# Substitutions in a minibinder against a clostridial biotin-requiring enzyme

The binder, a helical protein of 81 residues, covered a patch of strands and adjoining loops on a biotin-requiring enzyme from Clostridia. This surface combined nonpolar side chains, including leucine, valine and proline, with the charges of two arginines and a glutamate.

Target sequence: MEVKARIPGKVISLSVKEGDTVKTRALLAVMEAMKMEQPVASPVDGVVKKINVNVGDKVKSGDVLMSIE

Starting binder sequence: SLYEIIRGKALALMRAILYFAEEGGMPEQKRKMEKIYKYVYNEAPPAEEIFRLVRKFLKEELEKEIAKVFLENLNDIEALQ

A model of the two together, with the target as the first chain:
């Protein structure tokens, strides 16, 4: 499953690495969006397959942040 | 005024929480936060009550690591006083 940015923002931190097992609603990242820091949570249980962003990256609506299988 | 800045920032934080709850498929949490949002928007209660209501929601309704992100935002708003 691809975890996408729903709104434009900036990646402030990543809380997981490729290969990590995560549960639904586990913290994946923090973004600056809507003029504040916001959590990005996992929509599913799974394993982080690929992280497509780095801390500091600016993203647009629909950009893939990471994939969870 | 300082109060109106605080209330406006708290309302913006609550909108971010509502957005998060909707994305996460958390209808009960969305409903609860909507009640607080409407109360703060309509009645403009004292800042202390705004902080109490939002903090209570964050601690009771969200996962700890998720709530911590929003609590840091709330603490920043409170520090404006």
């Amino acid at each position: 499953m691809e975890v996408k940015a729903r709104i434009p923002g900036k990646v402030i931190s990543l809380s997981v690495k490729e290969g990590d097992t995560v549960k639904t609603r586990a913290l994946l990242a923090v973004m600056e969006a809507m003029k504040m820091e916001q959590p990005v949570a996992s929509p599913v249980d799974g394993v982080v397959k690929k992280i497509n962003v780095n801390v500091g990256d600016k993203v647009k609506s629909g950009d893939v942040l990471m994939s969870i299988e | 005024s300082l109060y109106e800045i605080i209330r406006g920032k708290a309302l913006a934080l609550m909108r971010a929480i509502l957005y998060f709850a909707e994305e996460g498929g958390m209808p009960e949490q969305k409903r609860k936060m909507e009640k607080i949002y409407k109360y703060v928007y309509n009645e403009a209660p004292p800042a202390e009550e705004i902080f109490r209501l939002v903090r209570k929601f964050l601690k009771e309704e969200l996962e700890k690591e998720i709530a911590k992100v929003f609590l840091e935002n709330l603490n920043d708003i409170e520090a404006l006083q």

The target's strands contributed Val30, Met36, Glu37, Gln38, Pro39 and Ala41 to the patch, and its loops contributed Arg6, Arg25, Leu27, Ser42 and Pro43. All structures and changes in binding were predicted by computation, and none was confirmed by measurement. Each step made one substitution in the parent sequence, meaning the best design up to that point.

1. E65L replaced a glutamate in the binder's fourth helix that rested against target Leu27. With this substitution, binding was predicted to weaken, and the parent sequence was kept. The variant could not be placed reliably on the target, so its contacts offered no explanation, but a nonpolar neighbor was evidently not enough to make leucine suitable.

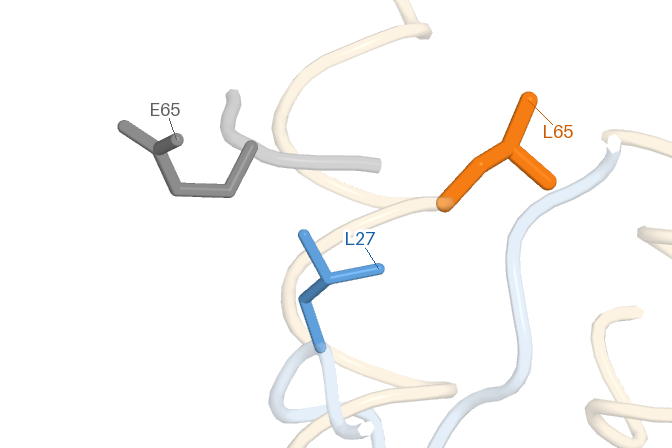
E65L is overlaid on the parent's pose near target Leu27, with the old side chain gray, the new one orange and the target's residues blue. Here and below, any dashes link polar atoms that lie close in one sampled model; the discussion ignores those that don't recur across predictions.

2. G24Q added a side chain in the first helix, where binder Gly24 made a backbone hydrogen bond to target Arg25. It yielded a binder of about the same predicted affinity and was not adopted. Gln24 bonded to the backbone of target Ala41 instead, perhaps trading one polar contact for another of similar worth.

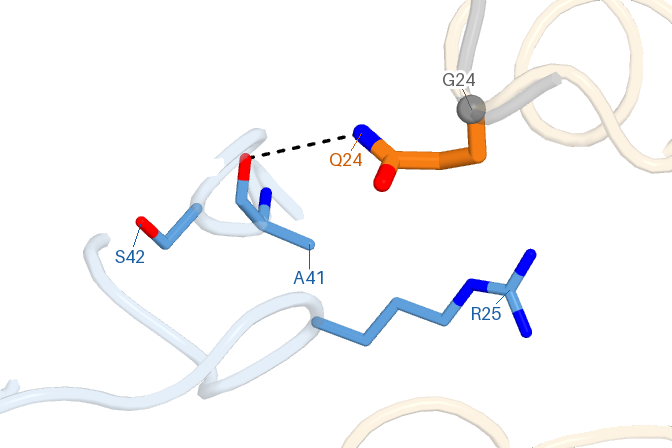
G24Q is shown with target Arg25, Ala41 and Ser42.

3. G24M replaced the same glycine, whose contact was the backbone bond to target Arg25. The binder bearing it was predicted to outperform the parent sequence by a wide margin and became the new parent. Met24 lay against target Arg25 and Ala41. Since the similarly sized glutamine had not helped, the gain probably came from burying nonpolar surface against the alanine and the arginine's hydrocarbon stem.

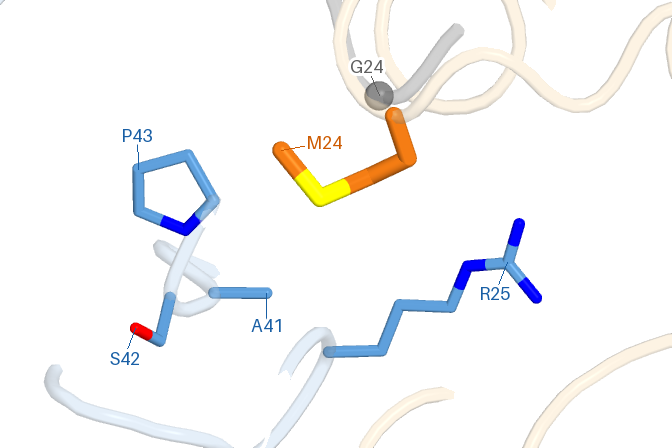
G24M is shown with target Arg25, Ala41, Ser42 and Pro43.

4. V69L enlarged a fourth-helix valine nestled among target Leu27, Val30, Glu37, Gln38 and Pro39. With leucine there, binding was expected to weaken sharply, and valine was retained. No dependable bound structure emerged. A side chain with so many neighbors may have had no room for an extra carbon or a different branching pattern.

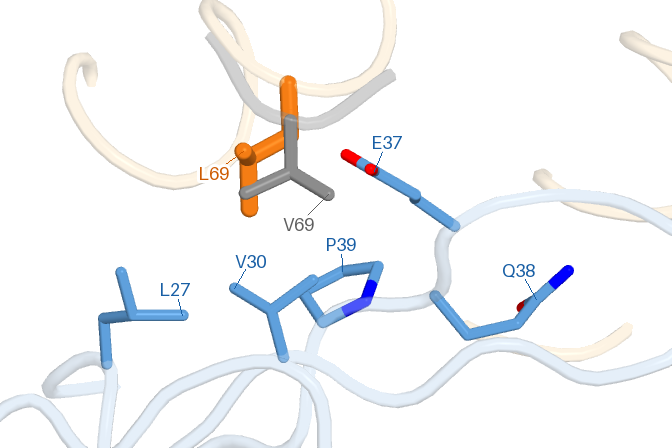
V69L is shown with target Leu27, Val30, Glu37, Gln38 and Pro39.

5. E63Y altered a binder loop, where Glu63 lay against target Arg25 and formed a salt bridge with it. The substitution yielded a far looser binder in the prediction and was discarded. The variant's position on the target was uncertain. Tyrosine could not supply the salt bridge, and its bulky ring may also have fitted the loop poorly.

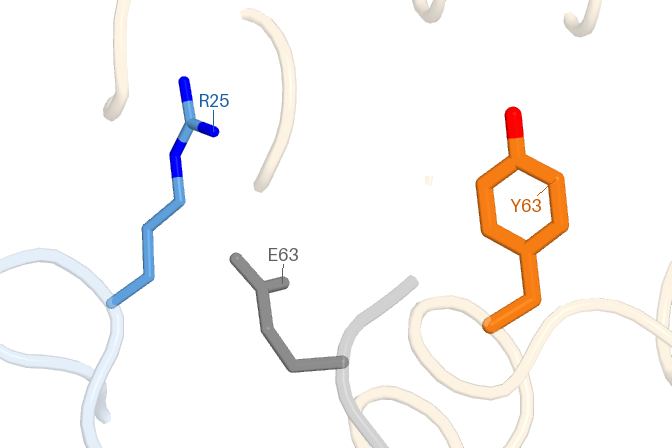
E63Y is overlaid on the parent's pose beside target Arg25.

6. E63K reversed the charge of the same glutamate, the salt-bridge partner of target Arg25. The binder bearing it was computed to underperform the parent sequence and was set aside. Lys63 still touched Arg25 and made a hydrogen bond to the backbone of target Thr24, but this probably did not repay the cost of bringing two positive charges together.

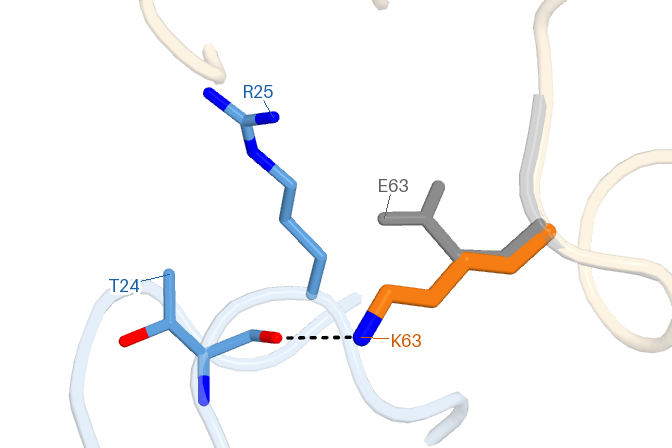
E63K is shown with target Thr24 and Arg25.

7. E63P put proline in place of the loop glutamate paired with target Arg25. Binding was predicted to strengthen greatly, and the substitution joined G24M in the parent sequence. Pro63 only grazed Arg25, while binder Gly25 gained a backbone hydrogen bond to that arginine. Proline restricts the backbone, so it may have held the loop in a shape that seated the binder better, outweighing the lost salt bridge.

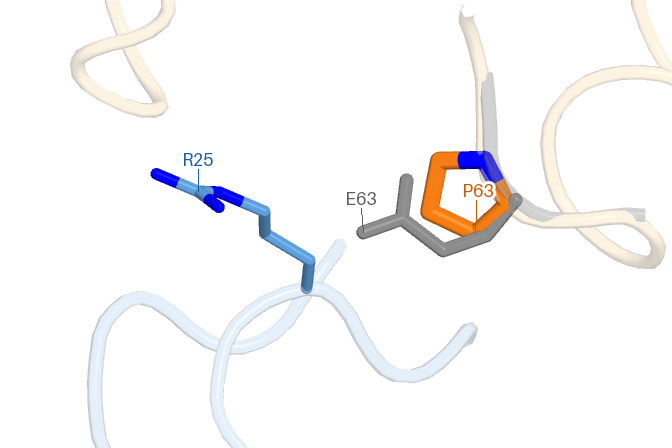
E63P is shown with target Arg25.

8. L13M changed a first-helix leucine that made only glancing contact with target Met36. It yielded a binder modelled as equivalent to the parent sequence, and leucine stayed. Met13 settled against Met36, binder Glu23 gained a salt bridge with target Arg6, and binder Met24 reached target Ser42. The contacts did not explain why these additions brought no benefit.

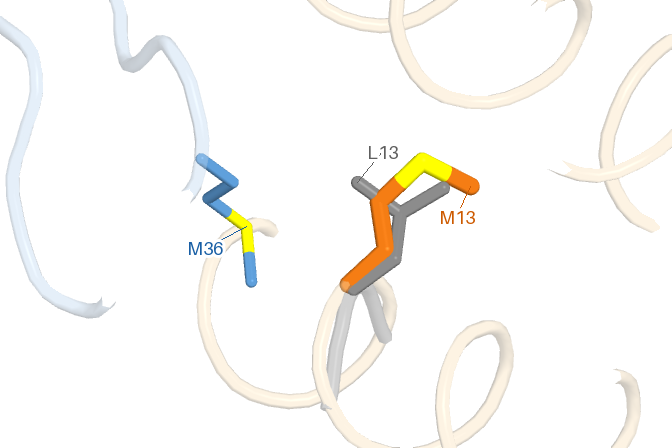
L13M is shown with target Met36.

9. N73H replaced a fourth-helix asparagine that was hydrogen-bonded to the backbone of target Glu37. The binder bearing it fell far below the parent sequence in predicted binding and was dropped. His73 kept the bond and touched target Met36 and Glu37, while binder Leu13 and Glu23 gained contact with target Met36 and Arg6, respectively. These contacts did not account for the loss, although a ring may have been awkward so near the target's backbone.

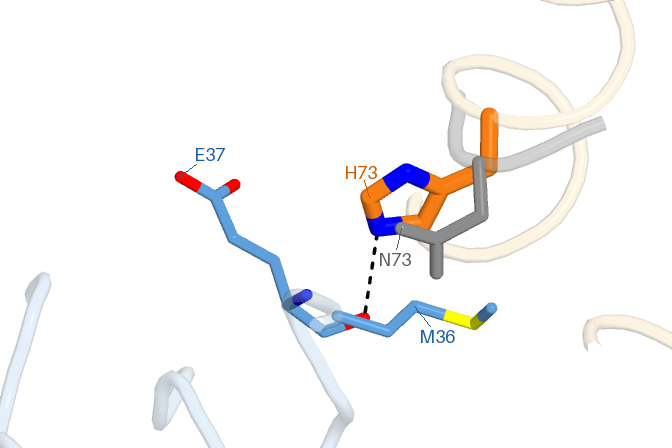
N73H is shown with target Met36 and Glu37.

10. F70G removed a fourth-helix aromatic ring that rested on target Pro39. Binding was expected to weaken greatly, so phenylalanine remained. The computation found no trustworthy arrangement of the complex. Aromatic rings pair well with proline, and glycine probably both emptied that space and made the helix less stable.

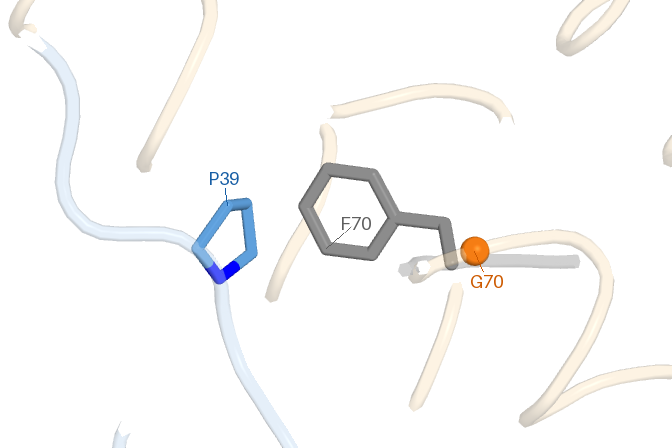
F70G is overlaid on the parent's pose beside target Pro39.

11. E65D shortened the binder glutamate lying against target Leu27. It yielded much the same predicted affinity and was not carried forward. Asp65 maintained the contact with Leu27. Together with E65L, this suggested that polarity or negative charge mattered more here than length.

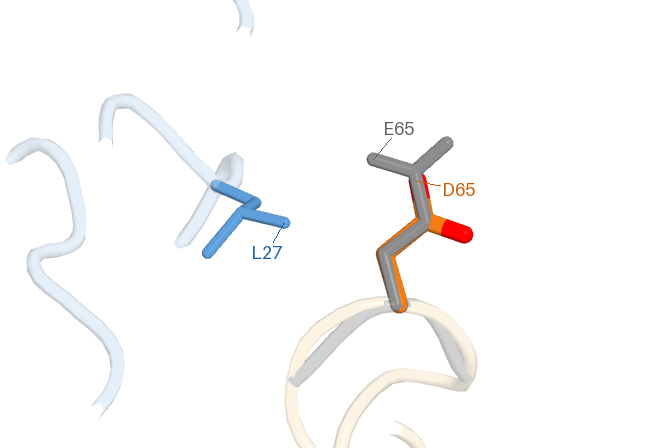
E65D is shown with target Leu27.

12. F70W enlarged the binder ring that covered target Pro39. The binder bearing it was predicted to perform like the parent sequence, which was retained. Trp70 still covered Pro39 and binder Met24 reached target Pro43, but binder Phe20 lost contact with Pro39, as did binder Val69 with target Leu27. The larger ring apparently did the same job, with small rearrangements that cancelled out.

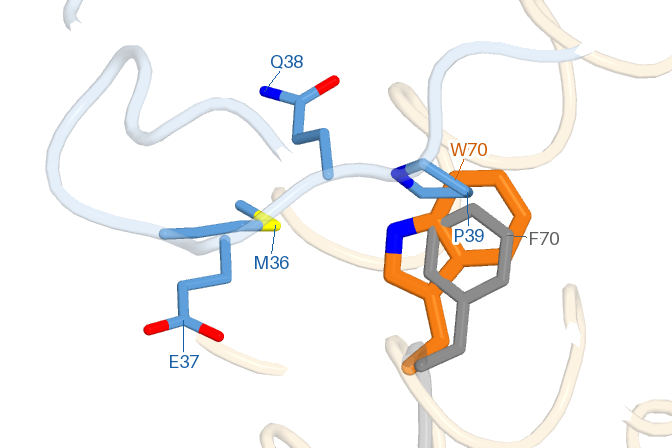
F70W is shown with target Met36, Glu37, Gln38 and Pro39.

13. E72K reversed a charge in the fourth helix. Binder Glu72 had no persistent target contact in the parent, though it had lain near target Glu37 in the starting design. With lysine there, binding was predicted to strengthen, and the variant became the parent sequence. Lys72 lay along Glu37 and formed a salt bridge with it, while binder Asn73 and Met24 gained packing against target Glu37 and Ser42, respectively. Relief of repulsion and the new contacts could each have contributed.

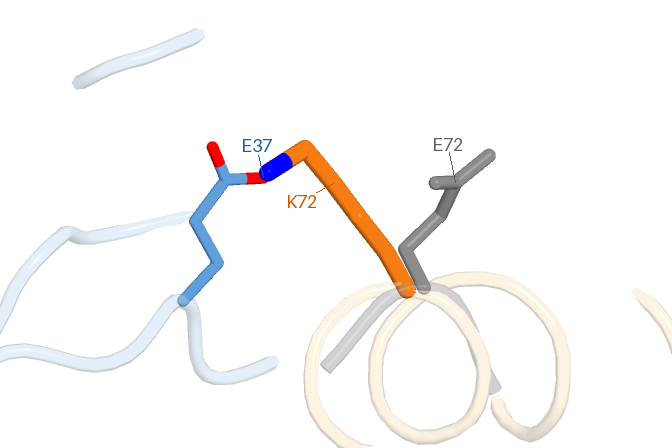
E72K is shown with target Glu37.

14. K72I exchanged that lysine, which touched and paired with target Glu37, for an uncharged, branched residue. It yielded a binder computed to match the parent sequence, and lysine was kept. Ile72 touched Glu37 without a salt bridge. The benefit of E72K therefore seemed to owe more to removing a negative charge, or to adding packing, than to the ion pair itself, although a new contact between binder Leu13 and target Met36 may have compensated here.

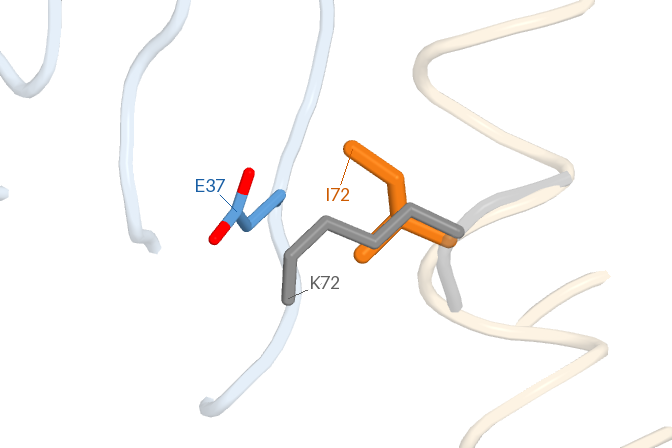
K72I is shown with target Glu37.

15. N73S shortened the binder asparagine, which now touched target Met36 and Glu37 as well as bonding to the Glu37 backbone. The binder bearing it performed like the parent sequence in the prediction and was not adopted. Ser73 gave up the packing but held the hydrogen bond, and binder Leu13 gained contact with Met36. A small, neutral hydrogen-bonding group appeared to suffice.

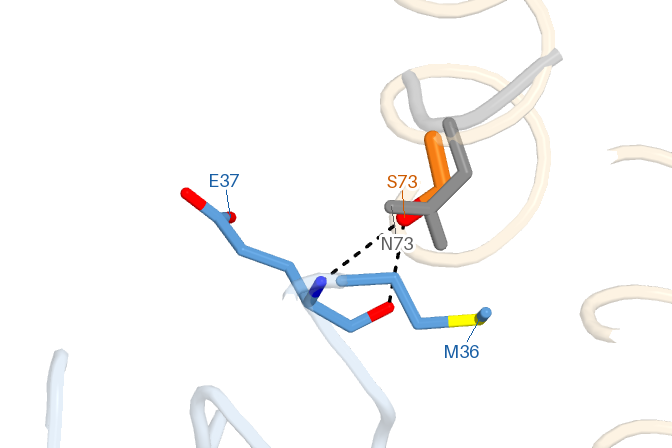
N73S is shown with target Met36 and Glu37.

16. N73D placed an acid of nearly the same shape where the asparagine met target Met36 and bonded to the Glu37 backbone. Binding was expected to weaken, and asparagine was retained. Asp73 kept its bond and packing with Glu37 but lost Met36, while binder Tyr19 gained a hydrogen bond to target Arg6. The likely cost was a negative charge beside Glu37, consistent with the behavior of binder position 72.

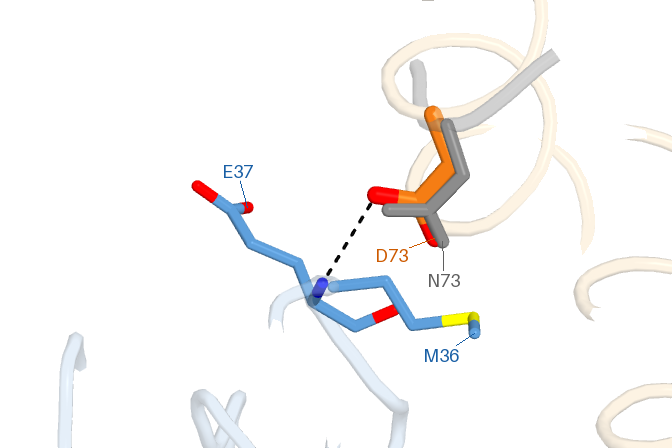
N73D is shown with target Met36 and Glu37.

The best design carried G24M, E63P and E72K. It was predicted to bind far better than the starting sequence, and its interface was modelled with confidence.

Final binder sequence: SLYEIIRGKALALMRAILYFAEEMGMPEQKRKMEKIYKYVYNEAPPAEEIFRLVRKFLKEELPKEIAKVFLKNLNDIEALQ

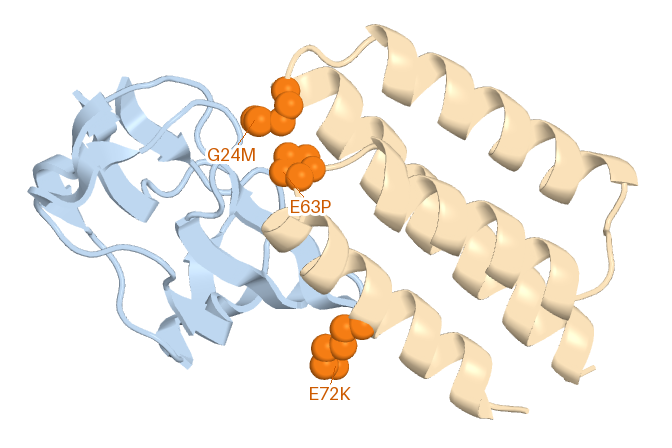
The whole final complex is shown with the target pale blue, the binder pale orange and the side chains from G24M, E63P and E72K as orange spheres.

Overall, the predictions favored a nonpolar center in which binder Phe20, Ile66, Val69 and Phe70 surrounded target Pro39, with valine at position 69 and an aromatic ring at 70. Near target Arg25 and Ala41, they favored methionine at binder position 24, together with proline at loop position 63. Either acidic residue served at binder position 65, beside target Leu27. Around target Glu37, they favored lysine or isoleucine at binder position 72 and a small, neutral hydrogen-bonding residue at 73. The features to avoid in the binder were negative charge at 72 or 73, histidine at 73, leucine at 65 or 69, tyrosine or lysine at 63, and glycine at 70.